A phenylalanine on a loop of acyl-CoA thioesterase 2, from Alphaproteobacteria, lay at the heart of this site, where both helices of a 64-residue minibinder closed around it. Every structure here was predicted, and every effect on binding was computed from those structures rather than measured.

Target sequence: MSAIENLLSLLSIEQISENKFKASVREYGWKRVFGGLIVAQSIIASYKTVKDKRLHSLHSYFLRAGDPNITMNYEVNTLRDGRSFAQRIISAYQDNKLIFYMIASFQKKEIGLEHQENMAHKIPDPENLKTELEILDEVFRNSPHNIKDTRQRGRAIEFRPIKPRNIAEPKNEEPSQLMWLKTSHKIDTDLILNQALLAYASDYTILDTALMPHGISIFQRDIQVASLDHSIWYHNSDFDINNWTLYSQKSPNTSGNRGFAMGSLHTQKGNLIATVAQEGMIRYMPTI

Starting binder: SEDDEKKFQEMYDAYDEFRAVYRILKANAGSDPNDPELQKARKRLFELADYLNDHRMDLEGPED

Predicted structure:
């Protein structure tokens, strides 16, 4: 079973009652519960309680780390059911401990005034970009080593950064990055699954931009990083997660042992489909 | 929790080893490419990079 097939199986959540659901959170390749998975499952649970409306925004908090060996229980509570808008609260529990809390807002499809921020210019074709492993291979090209078929362990979402970083030698950099993303293999998809998988992908690497000005890595022993919240605004739901999407990330601030990051998601044609914001704890504990 | 601390420690140890192996390979870039120890080191480097990429530890709530 591929990583994307495993993720899709986790997104087929079980409905226990009208407003209660359960799901496994044991994802291939992860030793912890990825927050993007919880956001994705919460989107799907909330959609099962809403008719004829589309998710347009969500705001959430990561309250406690999840345990991959314990069933996640979702409870969806109605805040409002209006003609044009509906809101839901989604609470995620493991063994009666609150793990995650989200407010989601839905709107019936409407047409109105349009404006967007344009995608950055001169973005390389994603098919010509190299992975981090490919960059490392080039650095040591004089070796006769030929790990050709290690392409990387299967991933549900493929990411290709515009400017790959050398994680062995972190250095002070501008607090921004660009990456292309898509599903690792083509899947059958719909509106709900597109939004859930975009949410899953949106939690990946966004806080790295808050570390870049400091020349440090999330893998360092003297750094603790933990996401605190995550917000998504879906501006346009006419997209296919199987196609390349450009994720543009930046961090305007680190202070008080926190870092704040923002992101924009554009289709390859340049249509802005979502905006993302996340703050995390970033504790620096140098060994002096 | 103790389980969480152990998982972080594994990631930190993997990163320290990754950087150590990287430095060895960089320092020996002009050496015999067929040296079996350098071939082992290159293989280990890619294993560690793949591990780190798959096991990012970026989601916890605030400390209780």
């Amino acid at each position: 079973m591929s990583a994307i097939e495993n993720l899709l199986s986790l997104l087929s959540i079980e409905q226990i009652s009208e407003n209660k659901f359960k799901a496994s959170v044991r994802e291939y390749g992860w030793k912890r519960v990825f927050g993007g998975l919880i956001v994705a499952q919460s989107i799907i649970a909330s959609y099962k309680t809403v008719k004829d409306k589309r998710l347009h925004s969500l705001h959430s908090y990561f309250l406690r780390a999840g345990d991959p060996n314990i069933t996640m229980n979702y409870e969806v509570n109605t805040l409002r059911d209006g003609r044009s808008f509906a809101q839901r609260i989604i609470s995620a529990y493991q063994d009666n401990k609150l793990i995650f809390y989200m407010i989601a807002s839905f709107q019936k499809k409407e047409i109105g005034l349009e404006h967007q921020e344009n995608m950055a210019h001169k973005i390389p074709d994603p098919e010509n970009l190299k992975t981090e492993l490919e960059i490392l291979d080039e650095v040591f090209r004089n070796s006769p080593h030929n790990i050709k078929d290690t392409r990387q362990r299967g991933r549900a979402i493929e990411f290709r950064p515009i400017k790959p970083r050398n994680i062995a030698e972190p250095k002070n950099e501008e607090p921004s990055q660009l990456m292309w993303l898509k599903t690792s293999h083509k899947i059958d998809t719909d509106l709900i699954l597109n939004q859930a998988l975009l949410a899953y992908a949106s939690d990946y690497t966004i806080l790295d931009t808050a570390l870049m000005p400091h020349g440090i890595s999330i893998f360092q022993r003297d750094i603790q990083v933990a996401s605190l919240d995550h917000s998504i605004w879906y501006h346009n739901s006419d997209f296919d997660i199987n196609n390349w999407t450009l994720y543009s990330q930046k961090s305007p601030n680190t202070s008080g042992n926190r870092g704040f990051a923002m992101g924009s998601l554009h289709t390859q044609k340049g249509n802005l489909i979502a905006t993302v914001a996340q703050e995390g704890m970033i504790r620096y504990m140098p060994t002096i | 929790s103790e389980d969480d601390e152990k998982k972080f420690q594994e990631m930190y140890d993997a990163y320290d080893e990754f950087r150590a192996v990287y430095r060895i390979l960089k320092a020996n870039a002009g050496s015999d490419p067929n040296d079996p120890e350098l071939q082992k080191a290159r293989k280990r480097l890619f294993e560690l990079a793949d591990y780190l990429n798959d096991h990012r530890m970026d989601l916890e709530g605030p400390e209780d």

That residue, target Phe219, touched binder Met11, Tyr12, Tyr15, Leu52 and Arg56. Each step made one or more swaps in the parent, the best binder up to that point.

With glutamate in place of Tyr12, phenylalanine in place of Tyr22 and aspartate in place of Glu60, the binder was predicted to hold the target far less firmly. No reliable complex emerged. In the parent's first helix, Tyr12 had hydrogen-bonded to the backbone of target Ile223, and Tyr22 to target Asn166 and Glu169. Losing both hydroxyls may have mattered, but the swaps were not separated.

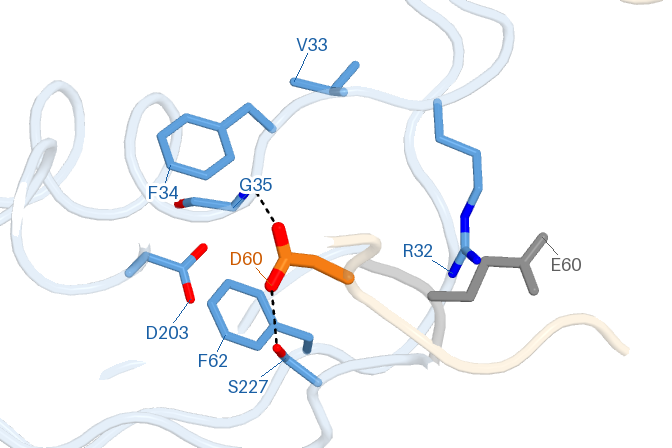
Aspartate (orange) in place of binder Glu60 (gray), with target residues in blue, including Phe62, Asp203 and Ser227. The close-ups each come from a single predicted structure, whose polar contacts are dashed; a bond that most other predictions lack is treated as absent in the text.

Predicted binding with serine in place of Glu60 held about level. In the binder's tail loop, glutamate had only grazed target Ala65 and Ser227. Serine settled against target Phe62, while binder Arg42 lost touch with target Ser143. The parent stayed.

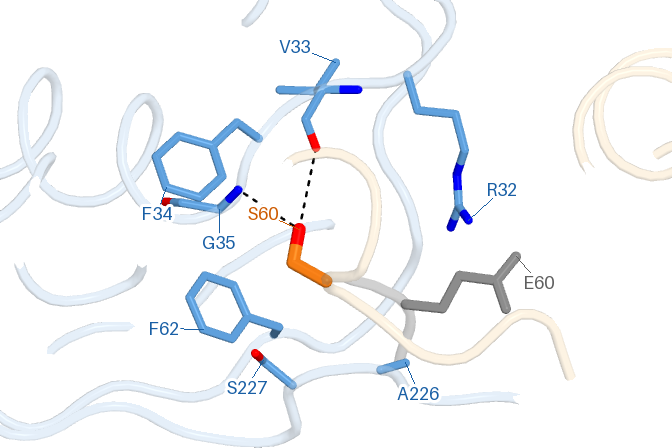
Serine in place of binder Glu60, with target Gly35, Phe62 and Ser227.

Our model estimated that glutamate in place of Lys7, leucine in place of Tyr22 and aspartate in place of Met57 greatly diminished binding. The binder could not be placed with confidence. Its Lys7 had bonded to the backbone of target Lys31, Met57 had leaned on target Arg32, and Tyr22 had covered target Leu136 and Phe140. Any of these contacts could have suffered.

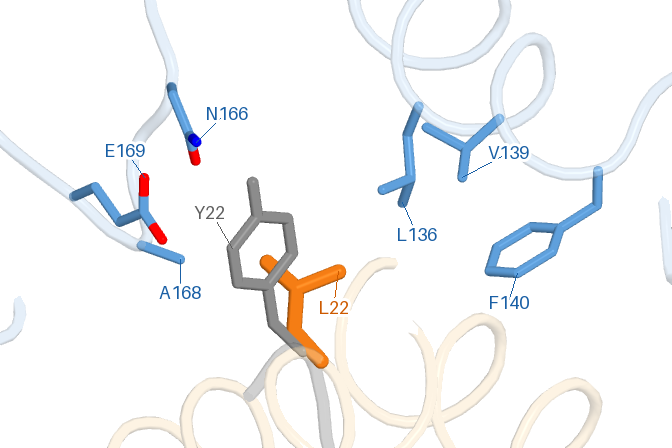
Leucine in place of binder Tyr22, with target Leu136, Phe140, Asn166 and Glu169.

With phenylalanine in place of Lys7, glutamate in place of Tyr51 and serine in place of Glu60, computed binding was stronger than for the parent. Phe7 traded lysine's hydrogen bond for packing against target Arg32, a favorable partner for an aromatic ring. Glu51 brushed target Lys31, where tyrosine had made no lasting contact. Ser60 met target Phe62 and bonded to the backbone of target Gly35. Serine alone had tied, so the gain probably needed at least one other swap. All three were carried forward.

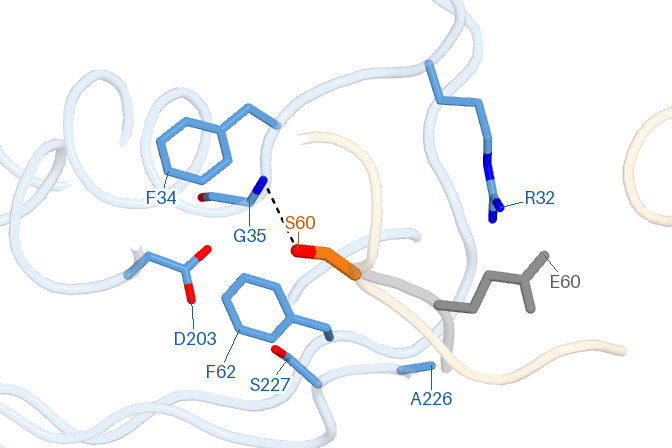
Serine in place of binder Glu60, with target Phe34, Gly35 and Phe62.

Against this new parent, methionine in place of Phe7 likely tied on predicted binding. Both side chains rested on target Arg32, suggesting that a ring was not essential there. Binder Asp54 gained a hydrogen bond to target Trp30, while binder Ser60 slipped off target Phe62. Phenylalanine stayed.

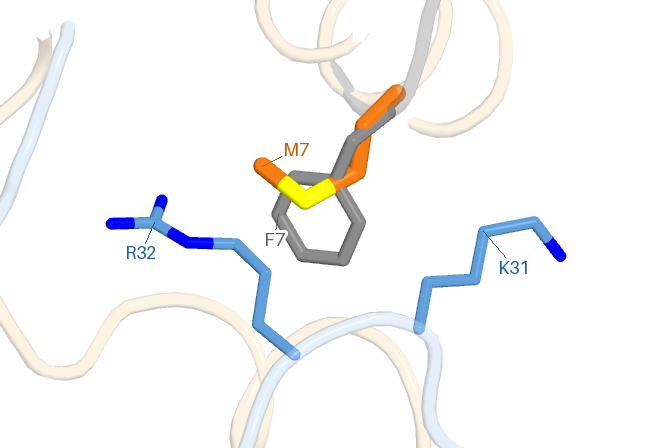
Methionine in place of binder Phe7, with target Lys31 and Arg32.

Modeling suggested that, with tyrosine in place of Glu63, the binder retained its affinity. This tail glutamate had hydrogen-bonded to target Gln224 and formed a salt bridge with target Arg283. Tyrosine instead lay against target Gln224 and Met281, apparently an even exchange of polar bonds for packing, and was not kept.

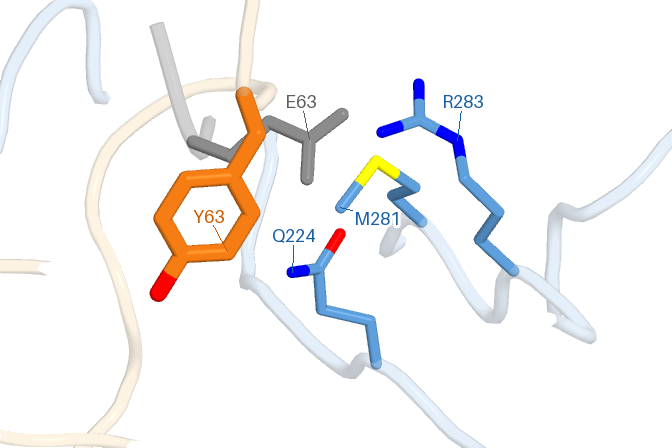
Tyrosine in place of binder Glu63, with target Gln224, Met281 and Arg283.

With isoleucine in place of Phe18, methionine in place of Leu25 and aspartate in place of Phe46, the binder was expected to grip far less firmly. No trustworthy arrangement was found. Phe18 had contacted target Ile167 and Ala168, Leu25 target Phe140, and Phe46 target Leu133, Leu136 and Asp137. A carboxylate would plausibly fit poorly beside two leucines and another acid, though it was never tested alone.

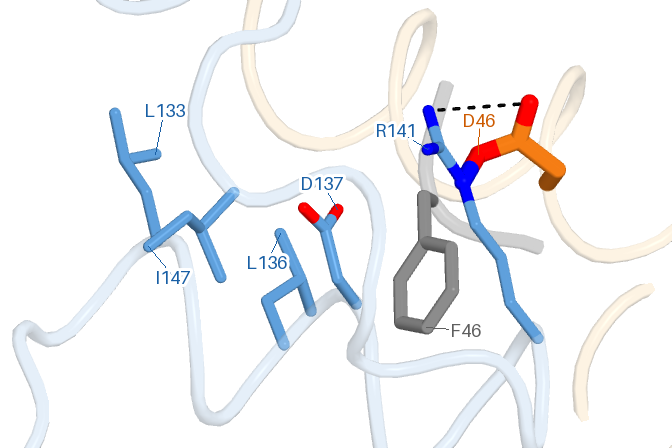
Aspartate in place of binder Phe46, with target Leu133, Leu136 and Asp137.

Computed binding with glutamine in place of Phe7, arginine in place of Tyr22 and phenylalanine in place of Met57 worsened sharply. The binder's placement was again uncertain. In the parent's second helix, Met57 had nestled among target Trp30, Phe34, Tyr200 and Tyr204. A rigid ring might have crowded that cluster, or arginine might have mismatched the partly nonpolar surface under binder Tyr22.

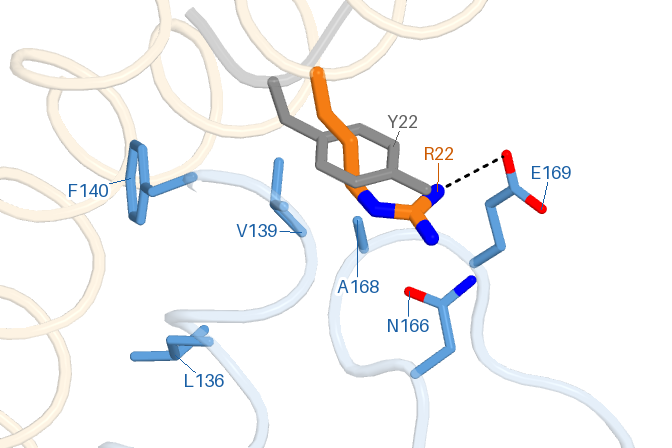
Arginine in place of binder Tyr22, with target Leu136, Phe140 and Glu169.

Our model estimated that aspartate in place of Glu63 left binding essentially unchanged. The shorter acid kept the hydrogen bond to target Gln224, and binder Asp64 took over the salt bridge to target Arg283, perhaps compensating. The parent stayed.

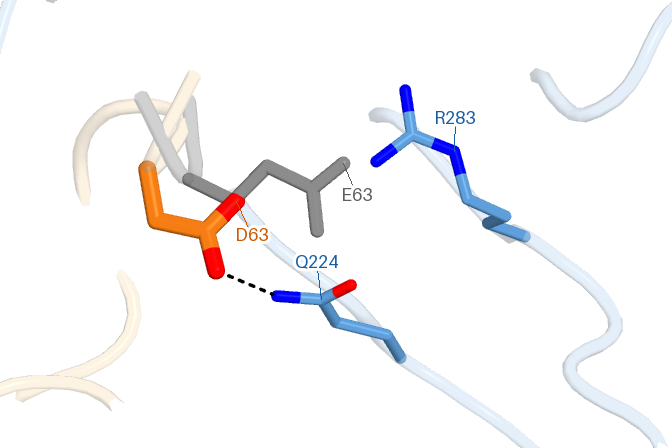
Aspartate in place of binder Glu63, with target Gln224 and Arg283.

With arginine in place of Tyr12, modelled binding was weaker than for the parent. Tyrosine had lain along target Gln220 and Arg221 and bonded to the backbone of target Ile223. Arginine kept only the contact with Arg221, a residue of like charge. This single swap suggested that tyrosine's packing and hydrogen bond helped anchor the first helix.

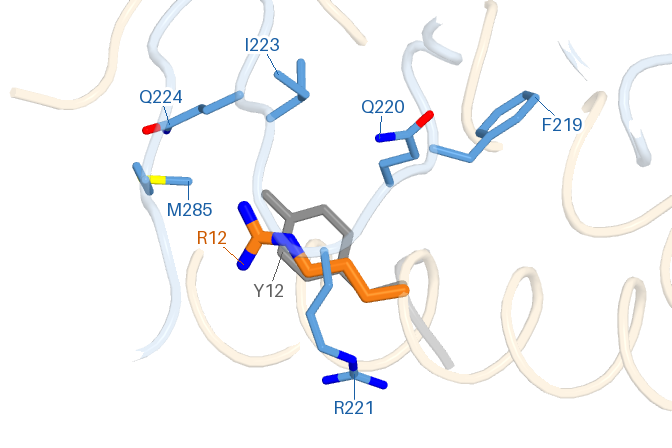
Arginine in place of binder Tyr12, with target Gln220, Arg221 and Ile223.

Against the parent, valine in place of Glu63 likely won on predicted binding. Glutamate's links to target Gln224 and Arg283 gave way to packing against target Met281 and a hydrogen bond from the binder's backbone to Arg283. Tyrosine had reached Met281 without benefit, so valine's compact shape or the backbone bond may have made the difference. Valine was carried forward.

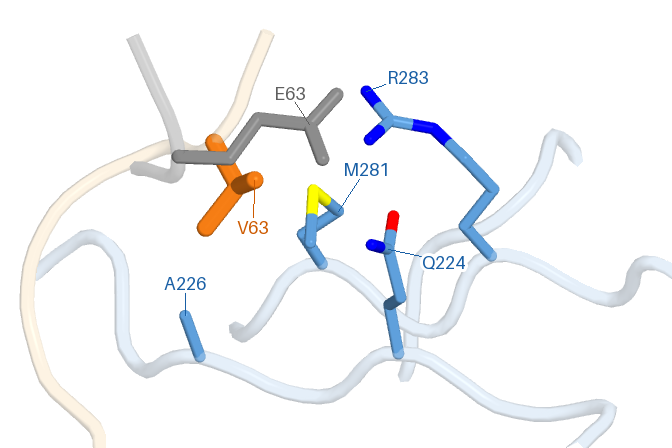
Valine in place of binder Glu63, with target Gln224, Met281 and Arg283.

Modeling suggested that, with glycine in place of Asp58, the binder gained a great deal of affinity. Aspartate, at the end of the second helix, had bonded to the backbone of target Lys31 and Arg32, whereas glycine scarcely reached target Arg32 and Val33. These local contacts did not explain the gain. Glycine's flexibility may have let the binder resettle, since its Phe7 now met target Lys31, its Asp54 met target Gly29, and its Asp50 backbone bonded to target Arg153. This variant became the parent.

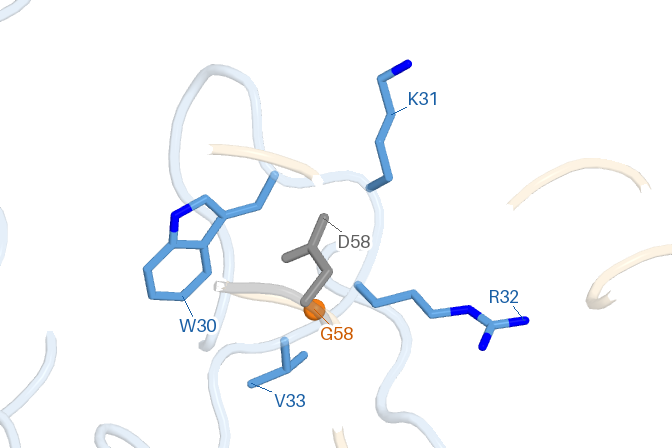
Glycine in place of binder Asp58, with target Lys31, Arg32 and Val33.

With glutamine in place of Asn53, the binder was predicted to hold the target about as firmly. The longer amide preserved a hydrogen bond from the second helix to target Tyr204 and added packing against that residue and target Arg155. The extra contact brought no clear advantage, and asparagine stayed.

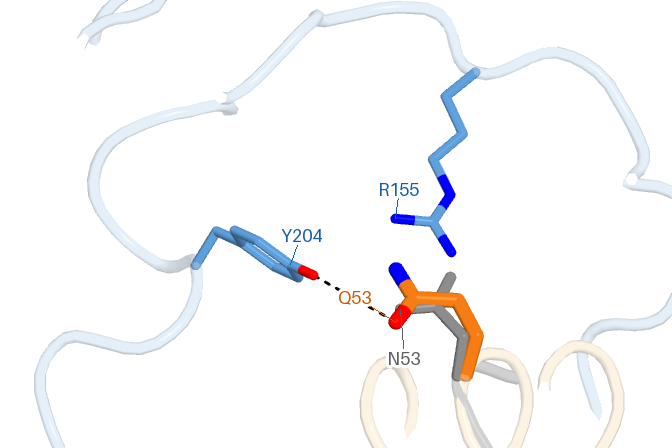
Glutamine in place of binder Asn53, with target Arg155 and Tyr204.

Predicted binding with arginine in place of Phe7 worsened. The ring had rested on target Lys31 and Arg32. Arginine still touched Arg32 but brought two positive charges together, and salt bridges from binder Asp4 and Glu10 were lost or redirected. Repulsion was a plausible cause, consistent with neutral methionine being tolerated.

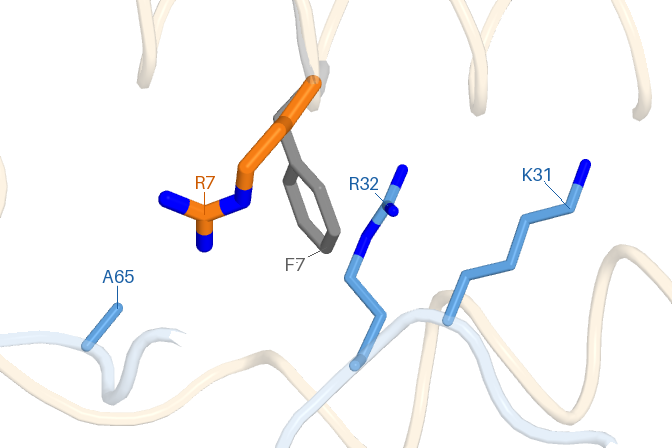
Arginine in place of binder Phe7, with target Lys31 and Arg32.

The best design overall carried Phe7, Glu51, Gly58, Ser60 and Val63, and its predicted binding was far better than that of the starting binder.

Final binder: SEDDEKFFQEMYDAYDEFRAVYRILKANAGSDPNDPELQKARKRLFELADELNDHRMGLSGPVD

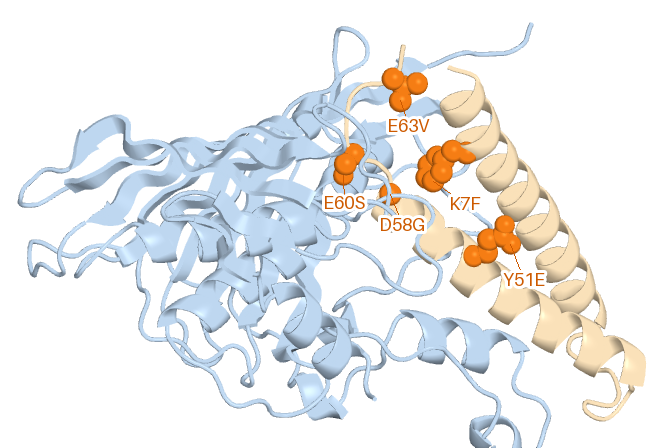
The final complex, with the target pale blue, the binder pale orange and side chains that differ from the start as orange spheres.

The predictions favored a binder that surrounded target Phe219 with Met11, Tyr12, Tyr15, Leu52 and Arg56, and covered the patch around target Leu136 and Phe140 with the aromatic and aliphatic Phe18, Tyr22, Leu25, Leu45 and Phe46. They also favored a nonpolar side chain at binder position 7, glycine at 58 and compact valine at 63, with serine at 60 helping, if at all, only in combination. They disfavored arginine at binder position 7 or 12, each beside a target arginine. Every combination that replaced binder Tyr22, Met57 or Phe46 fared far worse, which argued for preserving them, although their individual contributions remained unresolved.